# A nanobody against glutaredoxin

This site on glutaredoxin mixes acidic side chains with nonpolar helix surface and an exposed strand edge. A binder that covers it must compensate for the water it displaces from charged and polar groups while fitting the shape of the surface.

Target sequence: MFRIYGKEGCGSCQKLIMVMELLGKEYDYLILGDDFTEDEFEEKFPNKTLLPQVEYDGKYIGNGNETVQYLKEHRIF

Starting nanobody: QVQLVESGGGLVQTGDSLRLSCAASGRTFTLIILGWFRQAPGKERELVAAIQTSSDSTYYADFAKGRFTISRDNAKNMLYLRMSSLKPEDTAVYYCAATRTSSGIGNYKAYRYWGQGTQVTVSS

The two are predicted to dock like this:
């Protein structure tokens, strides 16, 4: 299960979600202020300032662009 | 936060049509799946129809196919369920629901936000 940490008004978040939908990947979309706080984000993703940040089954994948690259690579598998 | 408010329920006769409406407010642009569920007394909530916000792809329960239509108006933040050819077995409380989880479209436990429900009663 992918977990996407984003916020309302996040263009990069929406781009990633469109890619996930196109590839038929399942995900939870978590929203700053509704599902996590800034402090929780800093604890979970130290030194990460970009949104979105993405996990798969608790393993860190990367930001939005890094996750798109990850998905391209795993389509080969 | 997201708030959902249903309207349009009531008492109708077999064969009638009815349109349910759901007004959404709050962080609505983060919602991934919008759906209608129904619950008859003594039963679990069951999917009626759902729509994915990214693609407008629709999903229907077997009992709804050919009779019910889900649609939405993004400009008004409205979700609709048009029900036609109504039968007594369609009698239930109908709920508007929403989630930010892409999986479990027909599983009511996957939906995070719920309206209060609107009663639809179809008489013989």

All structures and binding outcomes here are computed rather than measured. Numbering is sequential along each chain, with no antibody scheme applied. Each mutant carries one swap in the binder and is compared with the baseline, the best design so far.

## CDR3 and CDR2 at the acidic residues

Problem: For binding glutaredoxin, is the R100->F mutant an upgrade or a downgrade?

Solution: A predicted downgrade. In CDR3, R100 hydrogen-bonds to the backbone of target Y29, rests against target Y29 and I31, and forms salt bridges with target D34 and D35. The mutant yields no reliable bound structure, plausibly because phenylalanine cannot pair with those acids.

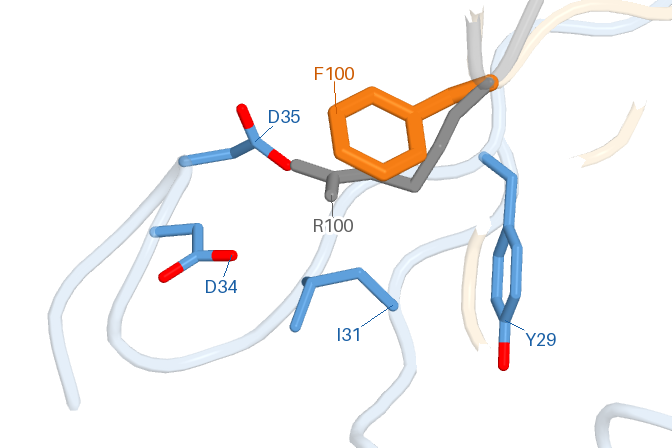
R100->F laid onto the baseline pose near target Y29, I31, D34 and D35, with the old side chain gray, the new one orange and target residues blue. The close-ups each come from a single predicted structure, whose polar contacts are dashed; some don't hold up in repeat predictions, and the text doesn't count them.

Problem: If you try Q52->R, what outcome for binding do you anticipate?

Solution: A large predicted improvement, and this mutant becomes the baseline. In CDR2, the hydrogen bond from Q52 to target E21 gives way to a salt bridge, and binder S54 settles against the same glutamate. Matching its charge probably explains the gain.

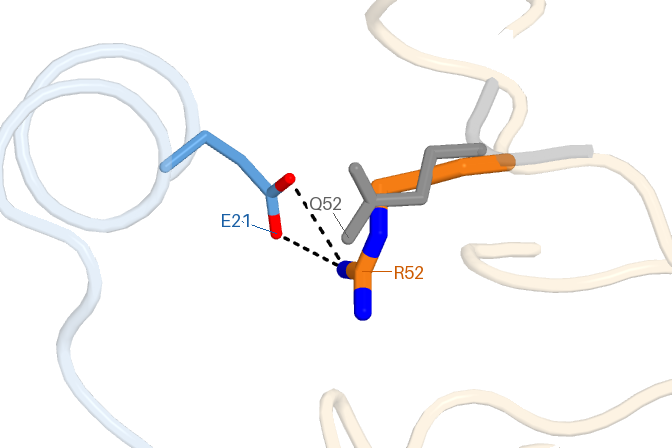
Q52->R beside target E21.

## CDR1 and CDR3 along the strand and adjoining loops

Problem: What verdict would you give I32->P?

Solution: Strongly unfavourable; predicted binding goes down. Both residues touch target Y27 from CDR1, but binder Q1 and R27 lose contacts with target D34, and binder T30 leaves target E8. Binder R112 gains contacts with target D28 and Y29. Proline's constrained backbone may shift the loop.

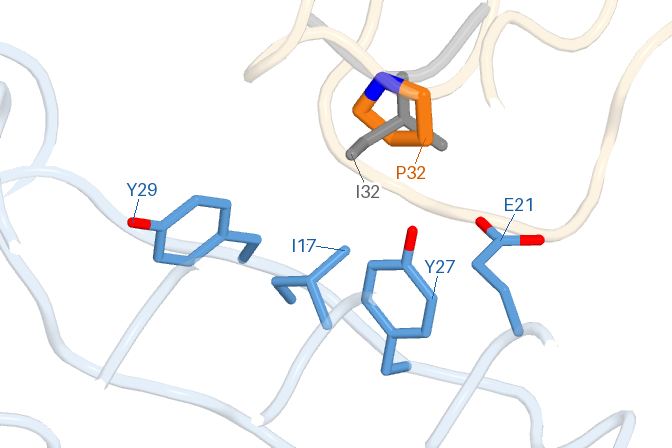
I32->P among target I17, E21, Y27 and Y29.

Problem: Is R100->S an upgrade or a downgrade?

Solution: A large predicted downgrade, with no dependable pose. Serine is presumably too short to lie along target Y29 and I31, and it has no charge to offer target D34 and D35.

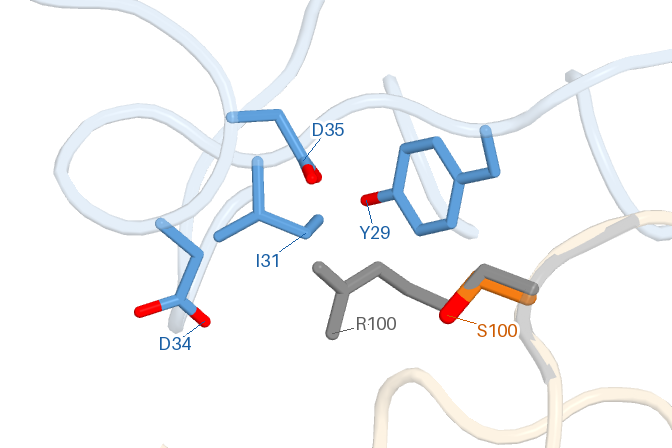
R100->S near target Y29, I31, D34 and D35.

Problem: What do you anticipate from R27->G?

Solution: A decline in predicted binding. In CDR1, R27 leans on target E8 and D34 and forms a salt bridge with the latter. Glycine only grazes target E8, and a new hydrogen bond from binder T30 to that glutamate apparently fails to compensate.

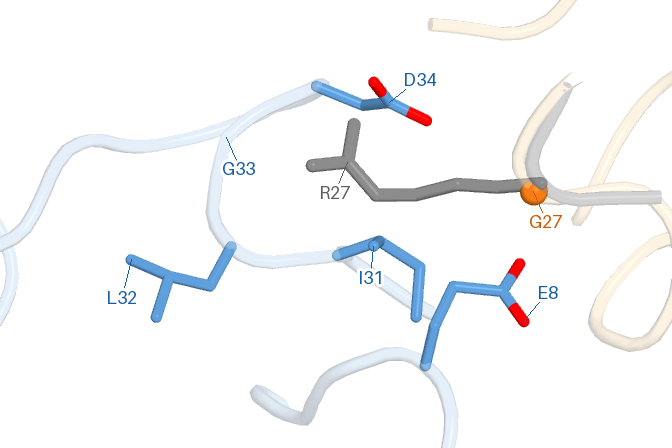
R27->G with target E8, I31, L32, G33 and D34.

Problem: How would you judge S102->A for binding the target?

Solution: Very unfavourable in the prediction. In CDR3, S102 sits against target Y27, pairs with it backbone to backbone, and also hydrogen-bonds to that backbone through its side chain. The mutant cannot be placed with confidence. Since alanine removes only the hydroxyl, that group probably helps secure the pairing.

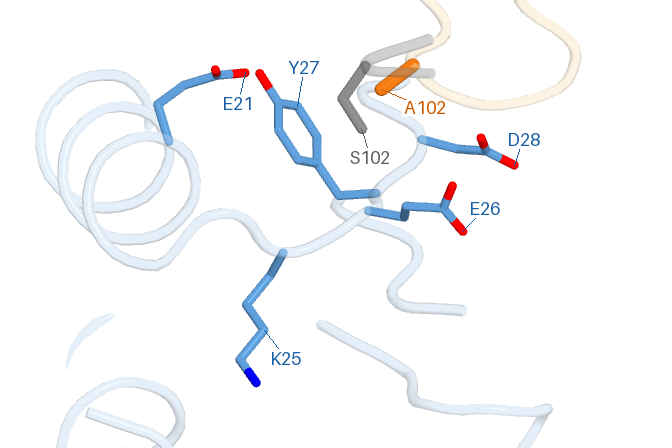
S102->A alongside target E26, Y27 and D28.

Problem: Does R100->W upgrade or downgrade binding?

Solution: It is predicted to downgrade it severely. Arginine's contacts with the target strand and aspartates give way to an uncertain pose, suggesting that a broad aromatic surface cannot replace a flexible, charged chain.

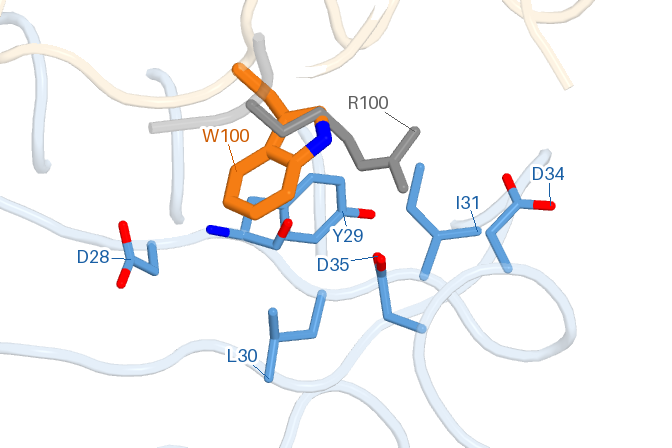
R100->W near target Y29, I31, D34 and D35.

Problem: If you try I32->L, what should happen to binding?

Solution: A steep predicted decline. Isoleucine rests on target Y27, whereas the leucine mutant has no trustworthy placement. The two are isomers, so the position of the branch seems to matter.

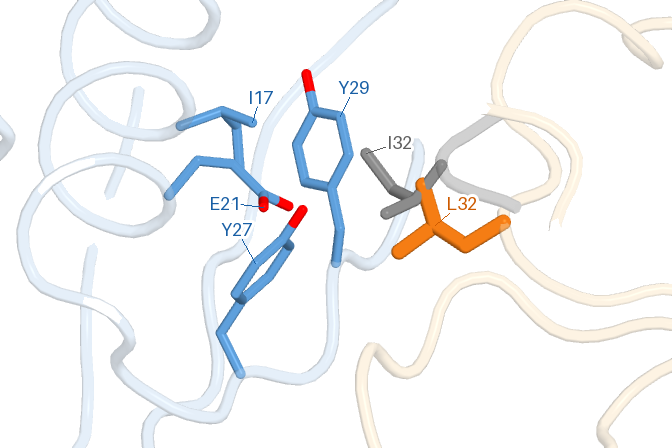
I32->L among target I17, E21, Y27 and Y29.

Problem: What is your verdict on I32->R?

Solution: Highly unfavourable; computed binding drops. No convincing complex emerges once isoleucine's contact with target Y27 is given up. Although target E21 is nearby, a long, charged side chain probably fits this largely nonpolar spot poorly.

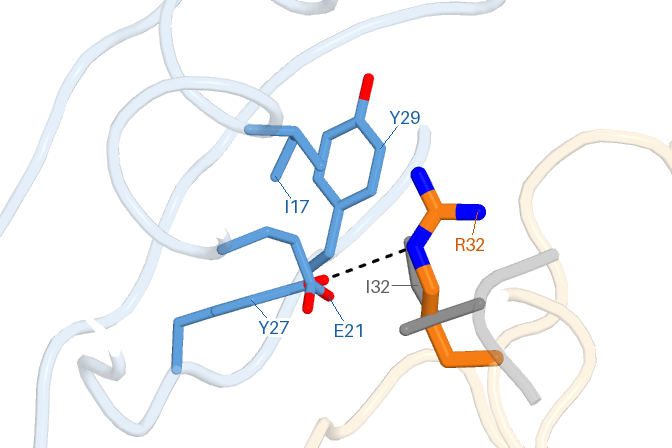
I32->R with target I17, E21, Y27 and Y29.

Problem: Is the F29->S mutant an upgrade or a downgrade?

Solution: A predicted upgrade, carried forward with R52 as the new baseline. Both phenylalanine and serine merely brush target E8 from CDR1, so the contacts do not explain the gain.

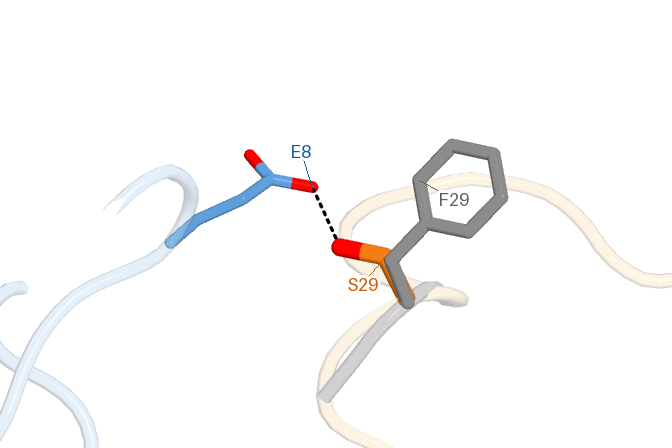
F29->S near target E8.

Problem: What outcome would you expect from R100->L?

Solution: A large decline in modelled binding, without a reliable pose. Leucine might imitate arginine's nonpolar stem against target Y29 and I31, but it cannot supply the salt bridges to target D34 and D35.

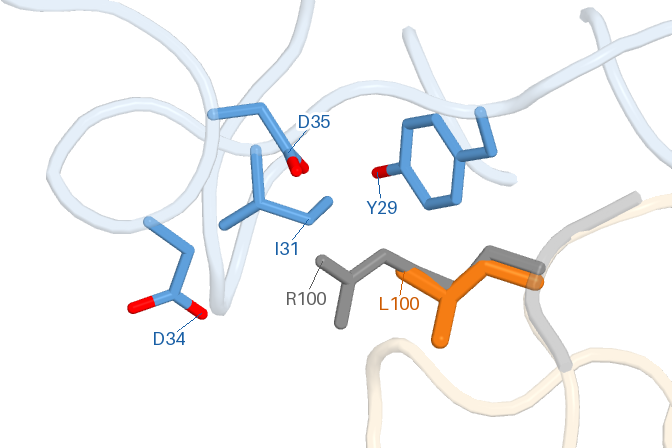
R100->L beside target Y29, I31, D34 and D35.

Problem: What verdict does I32->A earn?

Solution: Unfavourable; predicted binding falls sharply. Alanine scarcely reaches target Y27, and although binder T30 now meets target Y29, binder R52 loses its salt bridge with target E21. Isoleucine's bulk may help position the neighbouring CDR2.

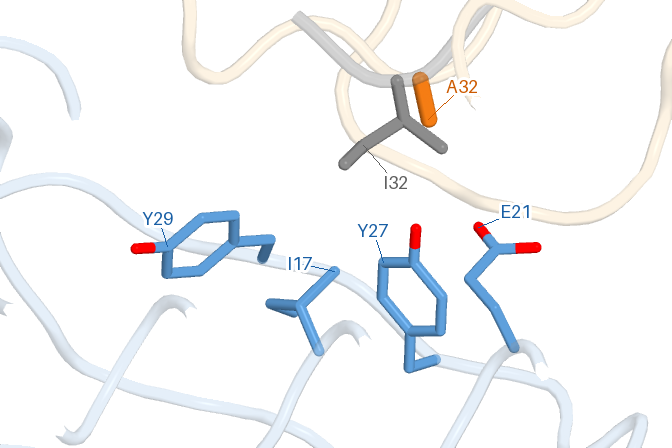
I32->A among target I17, E21, Y27 and Y29.

Problem: On the baseline that now carries S29, is I32->P an upgrade or a downgrade?

Solution: Again a large predicted downgrade. Proline still touches target Y27, but binder T30 moves from target E8 and I31 to target I17 and Y29. Binder R27 gains a hydrogen bond to the backbone of target L32, while binder R52 loses its salt bridge. Keeping the local contact seems insufficient when the surroundings shift.

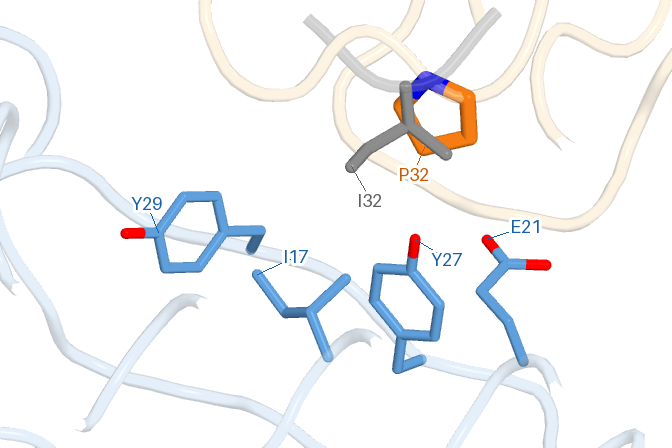
I32->P with target I17, E21, Y27 and Y29.

Problem: If you try R100->N, what do you anticipate?

Solution: A steep predicted decline. Asparagine keeps the backbone pairing and packing with target Y29 but gives up target I31, D34 and D35, and binder S54 loses a hydrogen bond to target E21. New CDR1 contacts with target Q14, I17 and L32 apparently cannot cover the cost.

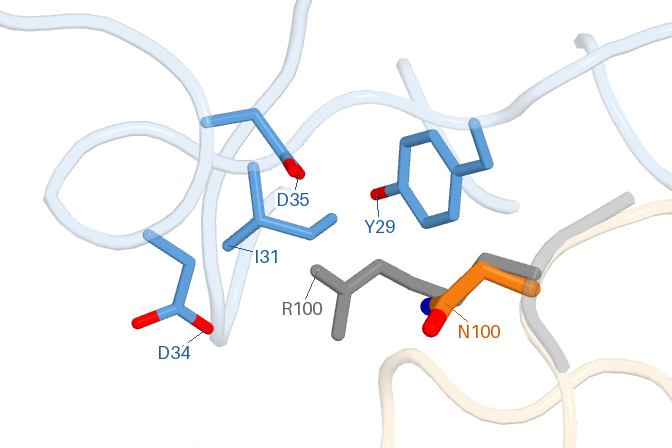
R100->N near target Y29, I31, D34 and D35.

Problem: How would you rate I32->S for binding?

Solution: Strongly unfavourable by prediction. Like alanine, serine hardly touches target Y27, binder T30 picks up target Y29, and the bridge from binder R52 to target E21 disappears. The shared pattern points to lost bulk more than added polarity.

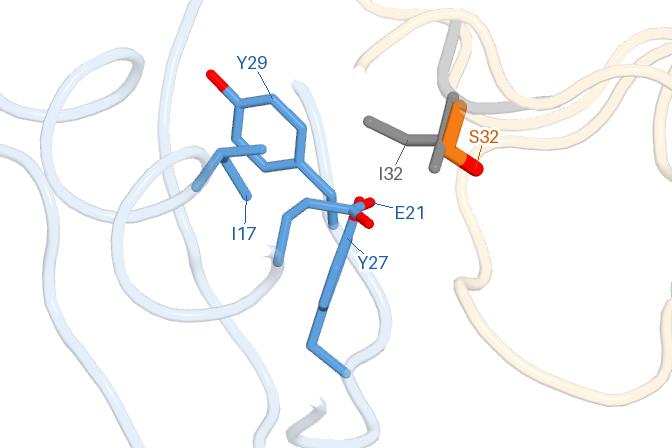
I32->S among target I17, E21, Y27 and Y29.

Problem: Is R100->T a step up or down for binding?

Solution: A large predicted step down. Threonine retains the hydrogen bonding to the backbone of target Y29 but loses arginine's packing and salt bridges. Binder R27, I32 and T101 gain contacts with target L32, I17 and Y27, respectively. Even with these, holding the strand's backbone appears insufficient.

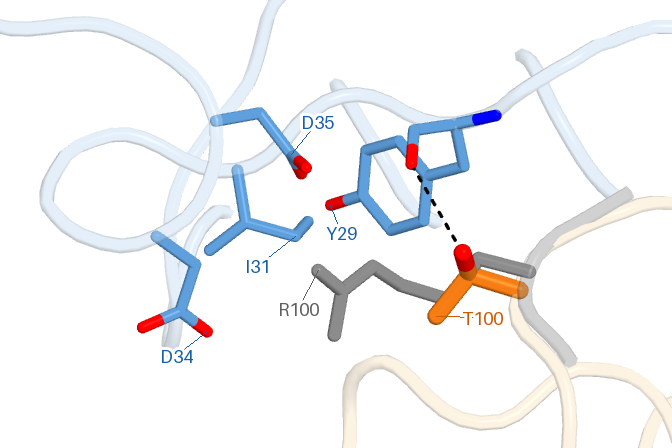
R100->T beside target Y29, I31, D34 and D35.

## CDR2 at the helix

Problem: What outcome do you anticipate from S55->L?

Solution: A predicted improvement, and the swap joins the baseline. Serine has no lasting contact with the target, whereas leucine lies against target L22. Binder I32 also meets target I17, while binder S54 loses its hydrogen bond to target E21. Covering nonpolar helix surface probably outweighs that loss.

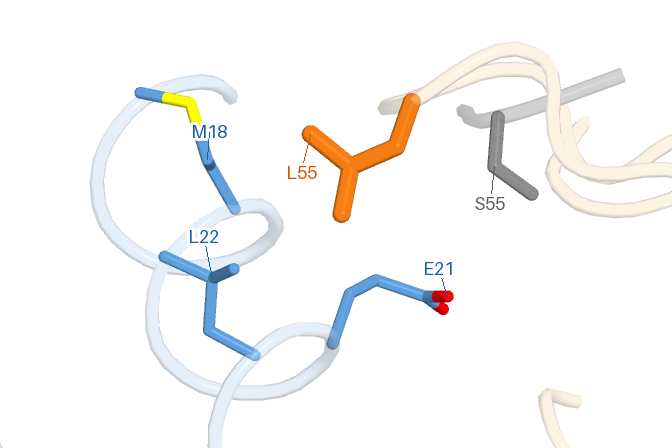
S55->L with target M18, E21 and L22.

## CDR1 at the loop around target E8

Problem: What verdict would you give T30->E?

Solution: Very unfavourable; predicted binding goes down. Threonine fits against target E8 and I31. Glutamate keeps those contacts, adds target Y29 and hydrogen-bonds to the backbone of target G9, while binder R27 gains a salt bridge with target E8 and a hydrogen bond to the backbone of target L32. However, the new carboxylate lies close to target E8, and repulsion likely outweighs the additions.

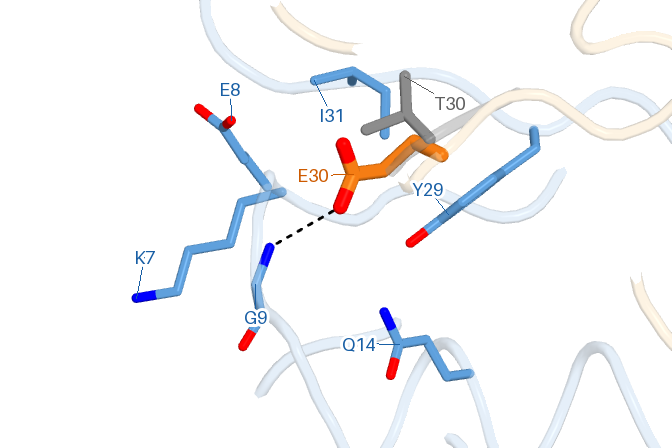
T30->E near target E8, G9, Y29 and I31.

## The whole interface

The best design combines Q52->R, F29->S and S55->L. It is predicted to bind far better than the start, and its interface is modelled with confidence.

Final nanobody: QVQLVESGGGLVQTGDSLRLSCAASGRTSTLIILGWFRQAPGKERELVAAIRTSLDSTYYADFAKGRFTISRDNAKNMLYLRMSSLKPEDTAVYYCAATRTSSGIGNYKAYRYWGQGTQVTVSS

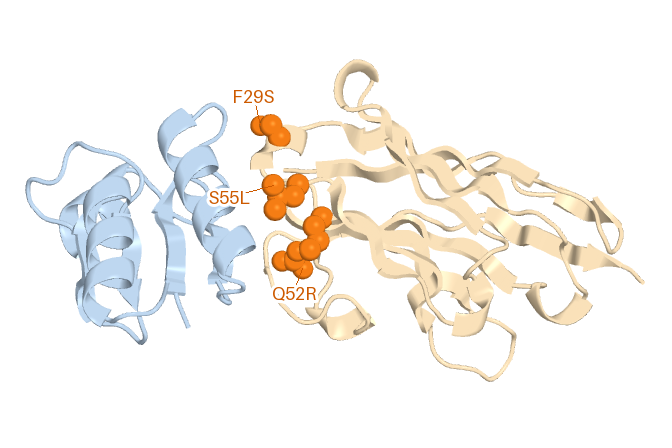
The final complex, with the target pale blue, the binder pale orange and the side chains that differ from the start as orange spheres.

The predictions favour arginines facing the target's acids: binder R100 at target D34 and D35, binder R52 at target E21, and binder R27 at target D34. Along the strand edge, they favour CDR3 backbone pairing with target Y27 and Y29, supported by the hydroxyl of binder S102. For nonpolar contact, they favour isoleucine at binder position 32 and leucine at 55. Serine is preferred to phenylalanine at binder position 29, for reasons the contacts leave open.

They argue against an acid at binder position 30, against the aromatic, aliphatic and small polar replacements tried for R100, and against shrinking, reshaping or charging binder I32.